User: The target is the cadmium resistance transcriptional regulatory protein CadC.

Target sequence: MKKKDTCEIFCYDEEKVNRIQGDLQTVDISGVSQILKAIADENRAKITYALCQDEELCVCDIANILGVTIANASHHLRTLYKQGVVNFRKEGKLALYSLGDEHIRQIMMIALAHKKEVKVNV

Starting binder: GEEESEEDIEELRLFLRFTLSELEAHGKLRPDFIEKFKRELAPAFGDSEEEREVVKEIFREALEELRQ

Folding the sequences together gives this model.
């Protein structure tokens, strides 16, 4: 039960820790966290996935795909838009939504691939 | 800057107008649907009085246009 003195608790590589602490001050981890939080909601993840599969969708398409109200879909799309996960273009009276950029598609595809590897032993 | 920036509020107006325009294009812009839509949207704003006022404004305008 008892280890030798408290080395494991207090022993750390100071140079490595200081370097990484410094690196954290130069990257916007909070911004990354906000993007991930926006996608983490189940409905917003479904919207993001649907847009990976199709070029553009209107809010009615999204509501029908998800089986939710148009109000709910509209709110989710605004949340995703605020974080750059989706974008839109106006065509007449309609907004046609699409992925914000290709990095979002890559994030979703990698997450799906990882999930498969965790569930299925090879 | 502010609690909800002017940009956040204008963004809300934009999304509401897009949704109402789509409902109109599909022949679904009816007073009963607009009132249901407003009630369904209200929980999304929590305690934000400013957002609630924007919703009231936009939907009042839509209802007035239908009565003409």
């Amino acid at each position: 039960m008892k280890k030798k003195d408290t080395c494991e608790i207090f022993c750390y590589d100071e140079e490595k820790v200081n370097r990484i602490q410094g690196d954290l001050q130069t990257v916007d981890i909070s911004g990354v966290s906000q993007i991930l939080k926006a996608i983490a909601d189940e409905n917003r993840a479904k919207i993001t996935y649907a847009l990976c599969q199709d070029e553009e969708l209107c809010v009615c398409d999204i509501a029908n795909i998800l089986g939710v109200t148009i109000a709910n879909a509209s709110h989710h799309l605004r949340t995703l838009y605020k974080q750059g996960v989706v974008n839109f273009r106006k065509e007449g009276k309609l907004a046609l939504y699409s992925l914000g950029d290709e990095h979002i598609r890559q994030i979703m595809m990698i997450a799906l691939a990882h999930k498969k590897e965790v569930k299925v032993n090879v | 800057g502010e609690e909800e920036s002017e940009e956040d509020i204008e963004e809300l107006r934009l999304f509401l107008r897009f949704t109402l325009s789509e409902l109109e294009a599909h022949g679904k812009l009816r007073p009963d649907f607009i009132e249901k839509f407003k009630r369904e949207l209200a929980p999304a704003f929590g305690d934000s009085e400013e957002e609630r006022e924007v919703v009231k404004e936009i939907f009042r305008e839509a209802l007035e246009e239908l009565r003409q």

Advisor: All structures and effects on binding described here come from computational prediction rather than measurement.

User: What does A44P do to the binder?

Advisor: A44 sits in a loop against the target's H75. The replacement is predicted to be tolerated, with little change. Proline keeps that contact and adds a backbone hydrogen bond to H75, while other contacts come and go. The starting design remains the parent.

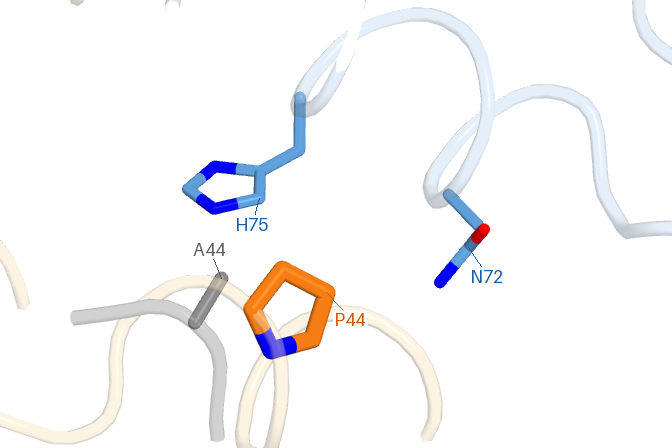
A44P beside the target's N72 and H75, with the old side chain gray, the new one orange and target residues blue. Throughout, dashed lines are the polar contacts of just the one model drawn; only those that persist from model to model count as bonds in the text.

User: What about F15E?

Advisor: F15, on the binder's first helix, lies against the target's L77, R78, Y81, F88 and Y97. Computed binding goes down, and no reliable pose emerges. A charged carboxylate probably suits this largely nonpolar pocket poorly.

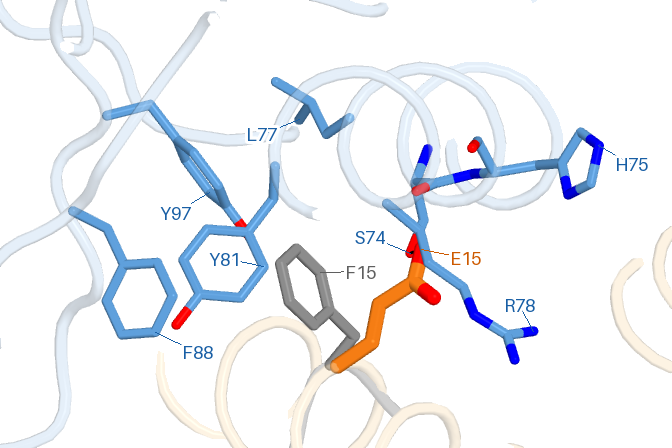
F15E with the target's L77, R78, Y81, F88 and Y97.

User: And F15Y?

Advisor: This adds a hydroxyl to the ring in that same pocket. It is a predicted loss, with the binder's placement uncertain. The pocket may lack room or a partner for a polar tip.

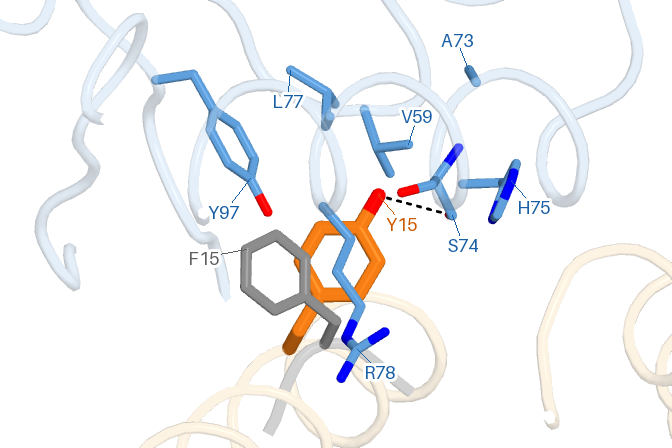
F15Y near the target's S74, L77, R78 and Y97.

User: How does E22Y fare?

Advisor: E22, on the first helix, touches the target's C58, V59, C60 and L94, and hydrogen-bonds to the backbone of V59 and C60. The modelled interaction gets weaker, without a dependable pose. Backbone NH groups make good partners for a carboxylate, which tyrosine probably cannot imitate.

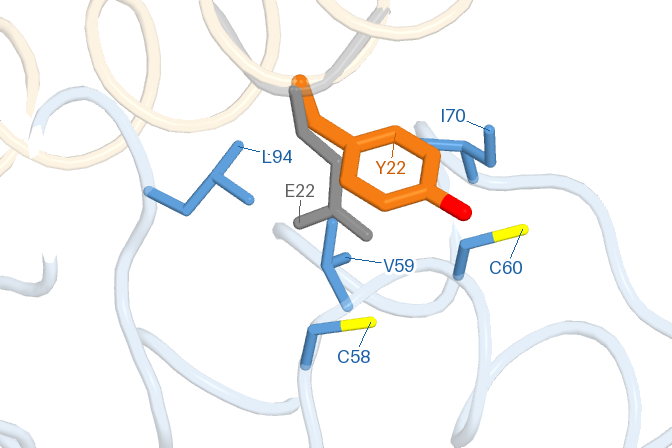
E22Y with the target's C58, V59, C60 and L94.

User: What if D8F, F15M and F45V come together?

Advisor: The binder's D8 has a salt bridge to the target's K82 and a backbone hydrogen bond to R78. F15 fills its pocket, and loop residue F45 grazes R78. The variant is inferior by the score and cannot be placed with confidence. Losing the charge or either ring could be responsible.

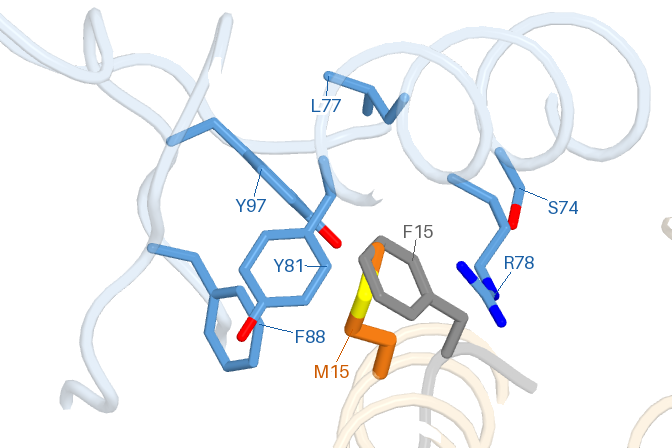
F15M among the target's L77, R78, Y81, F88 and Y97.

User: What about E11R with L14F?

Advisor: On the first helix, E11 contacts the target's R78, Y81 and K82, pairing its charge with R78, while L14 touches F88. The combination is predicted to be damaging, and the pose is uncertain. Arginine may be repelled by the basic patch, or phenylalanine may crowd its neighbors.

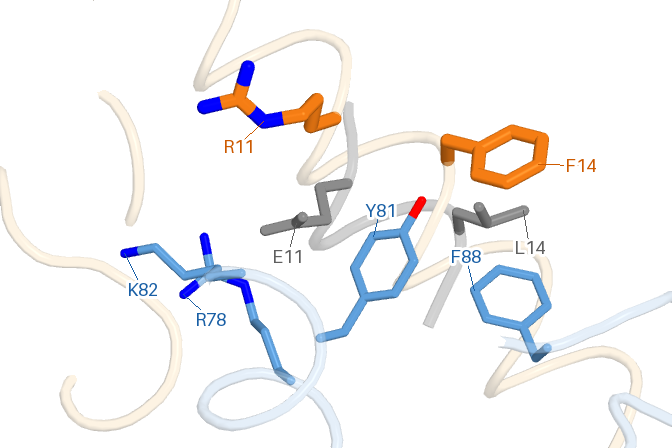
E11R and L14F facing the target's R78, Y81, K82 and F88.

User: What does F33Y do?

Advisor: F33, on the second helix, has no consistent contact with the target. Computed binding stays about level. Tyrosine makes no lasting contact either, which probably explains why. The parent is unchanged.

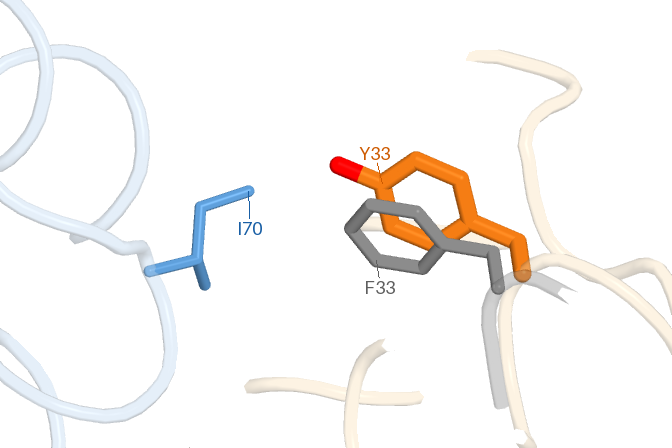
F33Y with the target's I70.

User: And A44Q?

Advisor: This replaces the loop alanine resting on the target's H75. The variant is about equal by the score and is not kept. Glutamine touches H75 and hydrogen-bonds to it, so, as with proline, an extra bond here seems to add little.

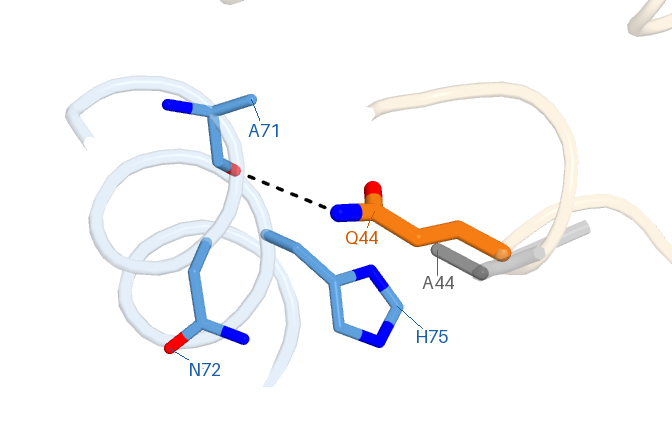
A44Q near the target's A71, N72 and H75.

User: How about F18Y?

Advisor: F18, on the first helix, rests on the target's strand residues F88, K90 and A95. The result is a predicted loss, with no trustworthy pose. The added hydroxyl may be too bulky or too polar for this surface.

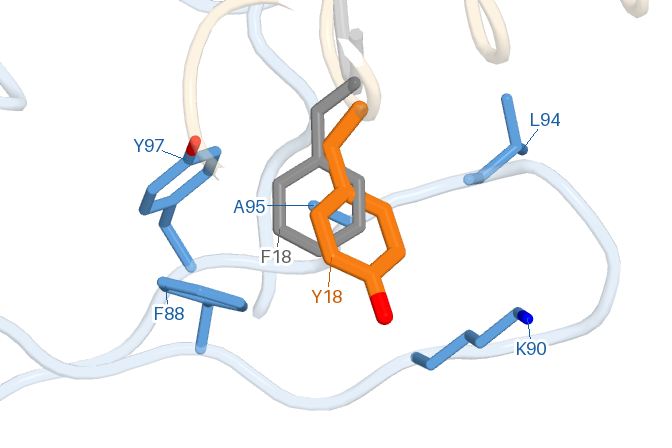
F18Y against the target's F88, K90 and A95.

User: What happens with T19N and L23V?

Advisor: Both are on the first helix, where T19 hydrogen-bonds to the target's S74 and L23 brushes I70. Computed binding goes down, and the arrangement of the complex is unclear. Asparagine may miss threonine's bonding geometry, or valine may suit the helix less well, but their effects cannot be separated.

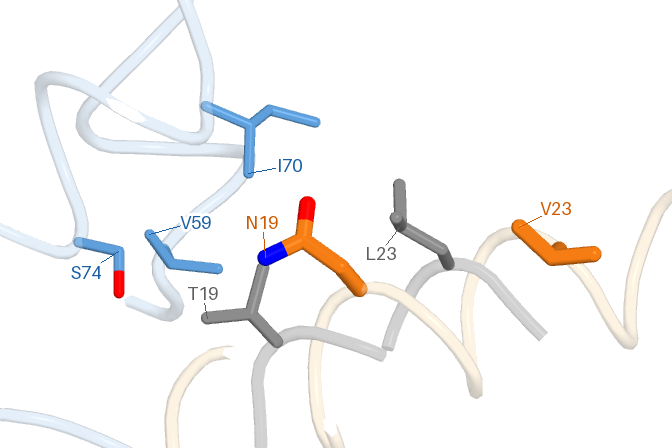
T19N and L23V laid onto the parent's pose, near the target's V59, I70 and S74.

User: What about L14M?

Advisor: L14 touches the target's F88. The modelled interaction gets stronger, and this variant becomes the parent. Methionine reaches both Y81 and F88, probably because its long, flexible chain can settle against the two rings. The binder's S21 and A25 also gain contacts with the target's K93.

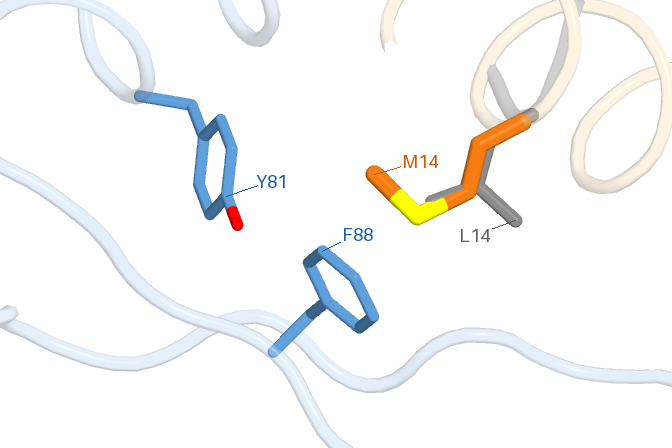
L14M beside the target's Y81 and F88.

User: And E11F, F18L and F37V together?

Advisor: In this parent, E11 forms a salt bridge with the target's R78 and touches Y81. F18 covers F88, K90 and A95, and F37, on the second helix, meets I70 and A71. The predicted loss is large, and no convincing pose remains. Removing a charge pair while shrinking two nonpolar side chains may cost too much, though no single replacement can be blamed.

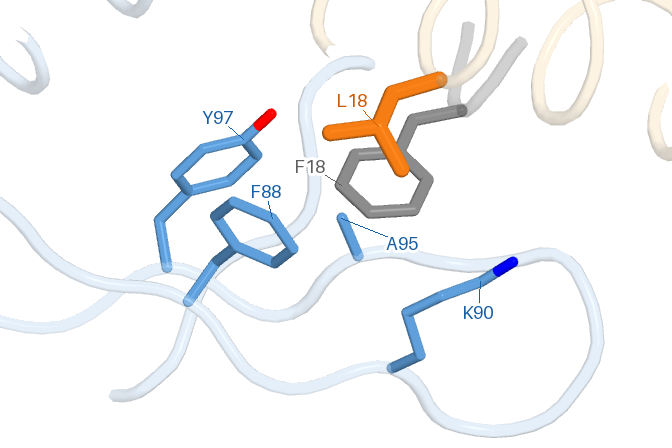
F18L with the target's F88, K90, A95 and Y97.

User: What does H26K do?

Advisor: H26, on the first helix, leans on the target's C60. The replacement is predicted to be advantageous and joins M14 in the parent. Lysine only skims C58 and C60, so the contacts do not explain the gain.

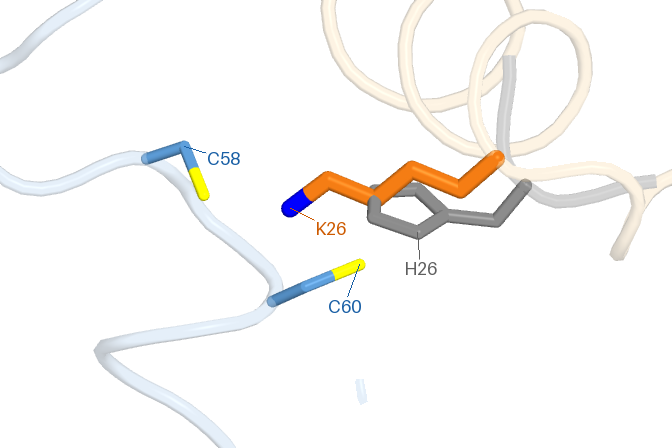
H26K near the target's C58 and C60.

User: How does E22Q fare?

Advisor: E22 still bonds to the target's backbone at V59 and C60 and touches C58 and L94. Computed binding goes down sharply, leaving the pose in doubt. Glutamine has nearly the same shape, but is neutral and trades an accepting oxygen for a donor group. Along with E22Y, this suggests that the carboxylate itself matters.

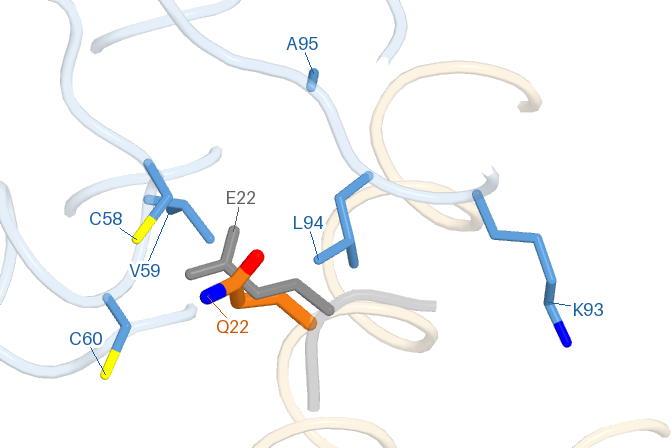
E22Q with the target's C58, V59, C60 and L94.

User: What about T19M?

Advisor: T19 supplies the hydrogen bond to the target's S74. The variant is inferior by the score. Methionine lies against I70, A71 and S74 but loses that bond, while the binder's E40 and A44 lose their contacts with the target's T69 and H75. Although E11 gains salt bridges, a small hydroxyl-bearing residue appears to fit position 19 better.

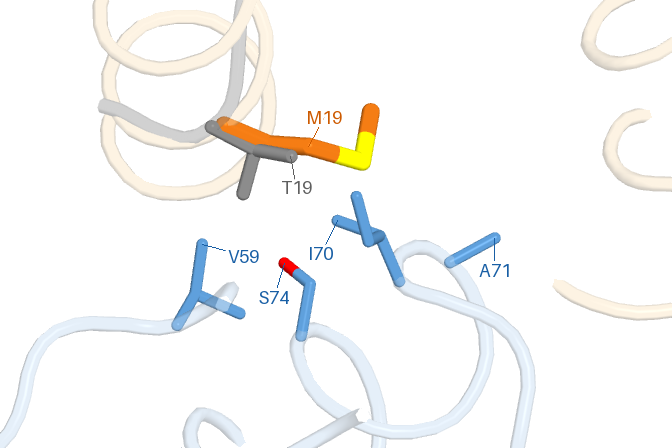
T19M among the target's V59, I70, A71 and S74.

User: What if F18L is combined with L41F and E51Q?

Advisor: F18 sits on the target's F88, K90 and A95. L41, on the second helix, touches A71, and E51, on the third, has a salt bridge to R78. Together they give a predicted gain, and all are carried forward.

Leucine keeps the contacts of F18, F41 reaches I70 as well as A71, and Q51 lets go of the target. The binder's E11 gains salt bridges to R78 and K82, perhaps taking over from E51. No replacement earns the credit alone, but position 18 can evidently do without a ring, so the earlier loss involving F18L may have come from E11F or F37V.

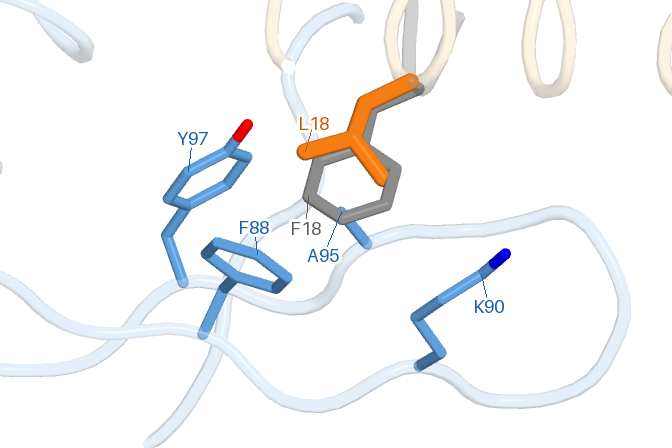
F18L against the target's F88, K90, A95 and Y97.

User: And L18D?

Advisor: L18 now covers the target's F88, K90 and A95. The modelled interaction gets much weaker, with no credible pose. Despite the nearby lysine, this patch seems to need nonpolar cover, which a short, charged aspartate cannot give.

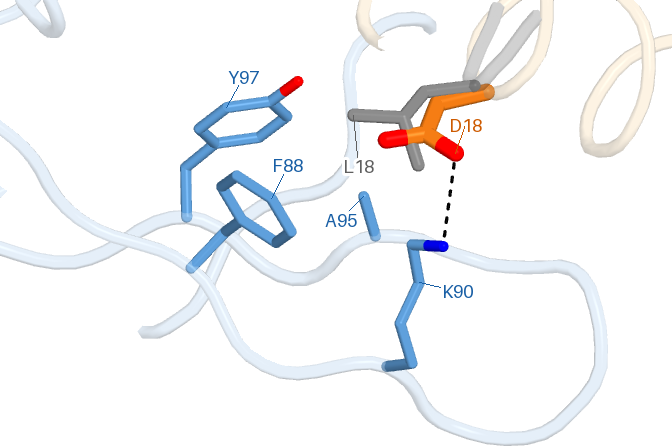
L18D with the target's F88, K90, A95 and Y97.

User: What about F37Y with F45M?

Advisor: In this parent, F37 has no stable target contact, while F45 lies against the target's S74, H75 and R78. The variant is superior by the score and becomes the parent. Y37 also stays clear of the target, M45 only grazes R78, and a few contacts elsewhere disappear. The contacts do not account for the gain, and neither replacement is isolated.

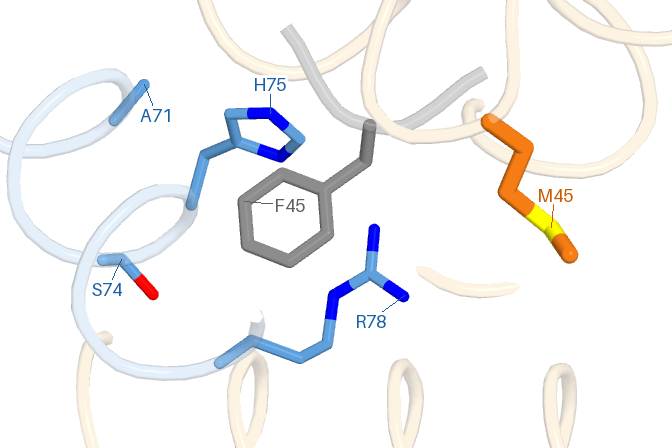
F45M near the target's A71, S74, H75 and R78.

User: Which design is best overall, and what does this target want from a binder?

Advisor: The best carries L14M, F18L, H26K, F37Y, L41F, F45M and E51Q. Its computed binding is far above that of the start, and its interface is predicted with confidence.

Final binder: GEEESEEDIEELRMFLRLTLSELEAKGKLRPDFIEKYKREFAPAMGDSEEQREVVKEIFREALEELRQ

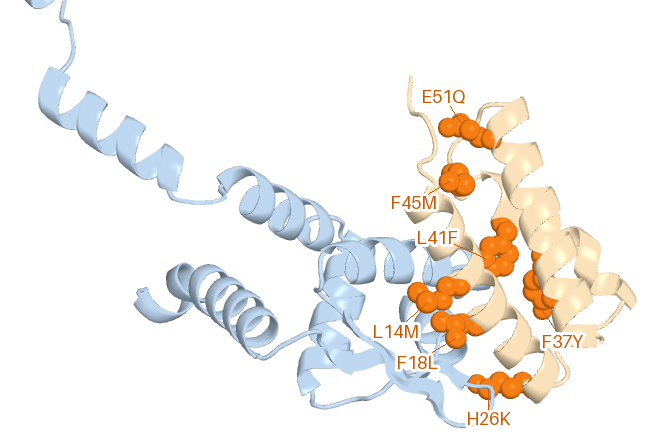
The final complex, with the target pale blue, the binder pale orange and side chains that differ from the start as orange spheres.

The binder's first helix carries most of the interface. The predictions favor phenylalanine at 15, against the target's L77, R78, Y81 and Y97, and glutamate at 22, bonded to the backbone of V59 and C60. They favor flexible methionine at 14 for Y81 and F88, nonpolar leucine or phenylalanine at 18 for F88, K90 and A95, and threonine at 19 for S74. Acidic residues at 8 and 11 complement the target's R78 and K82, although they are only replaced in combinations.

Beyond that core, the binder's S21 and A25 engage the target's K93, and F41 touches A71. Lysine is favored at 26 for unclear reasons, while 33 and 44 tolerate the replacements tried. The predictions argue against charged or hydroxyl-tipped side chains at 15 and 18, against methionine at 19, and against giving up the carboxylate at 22.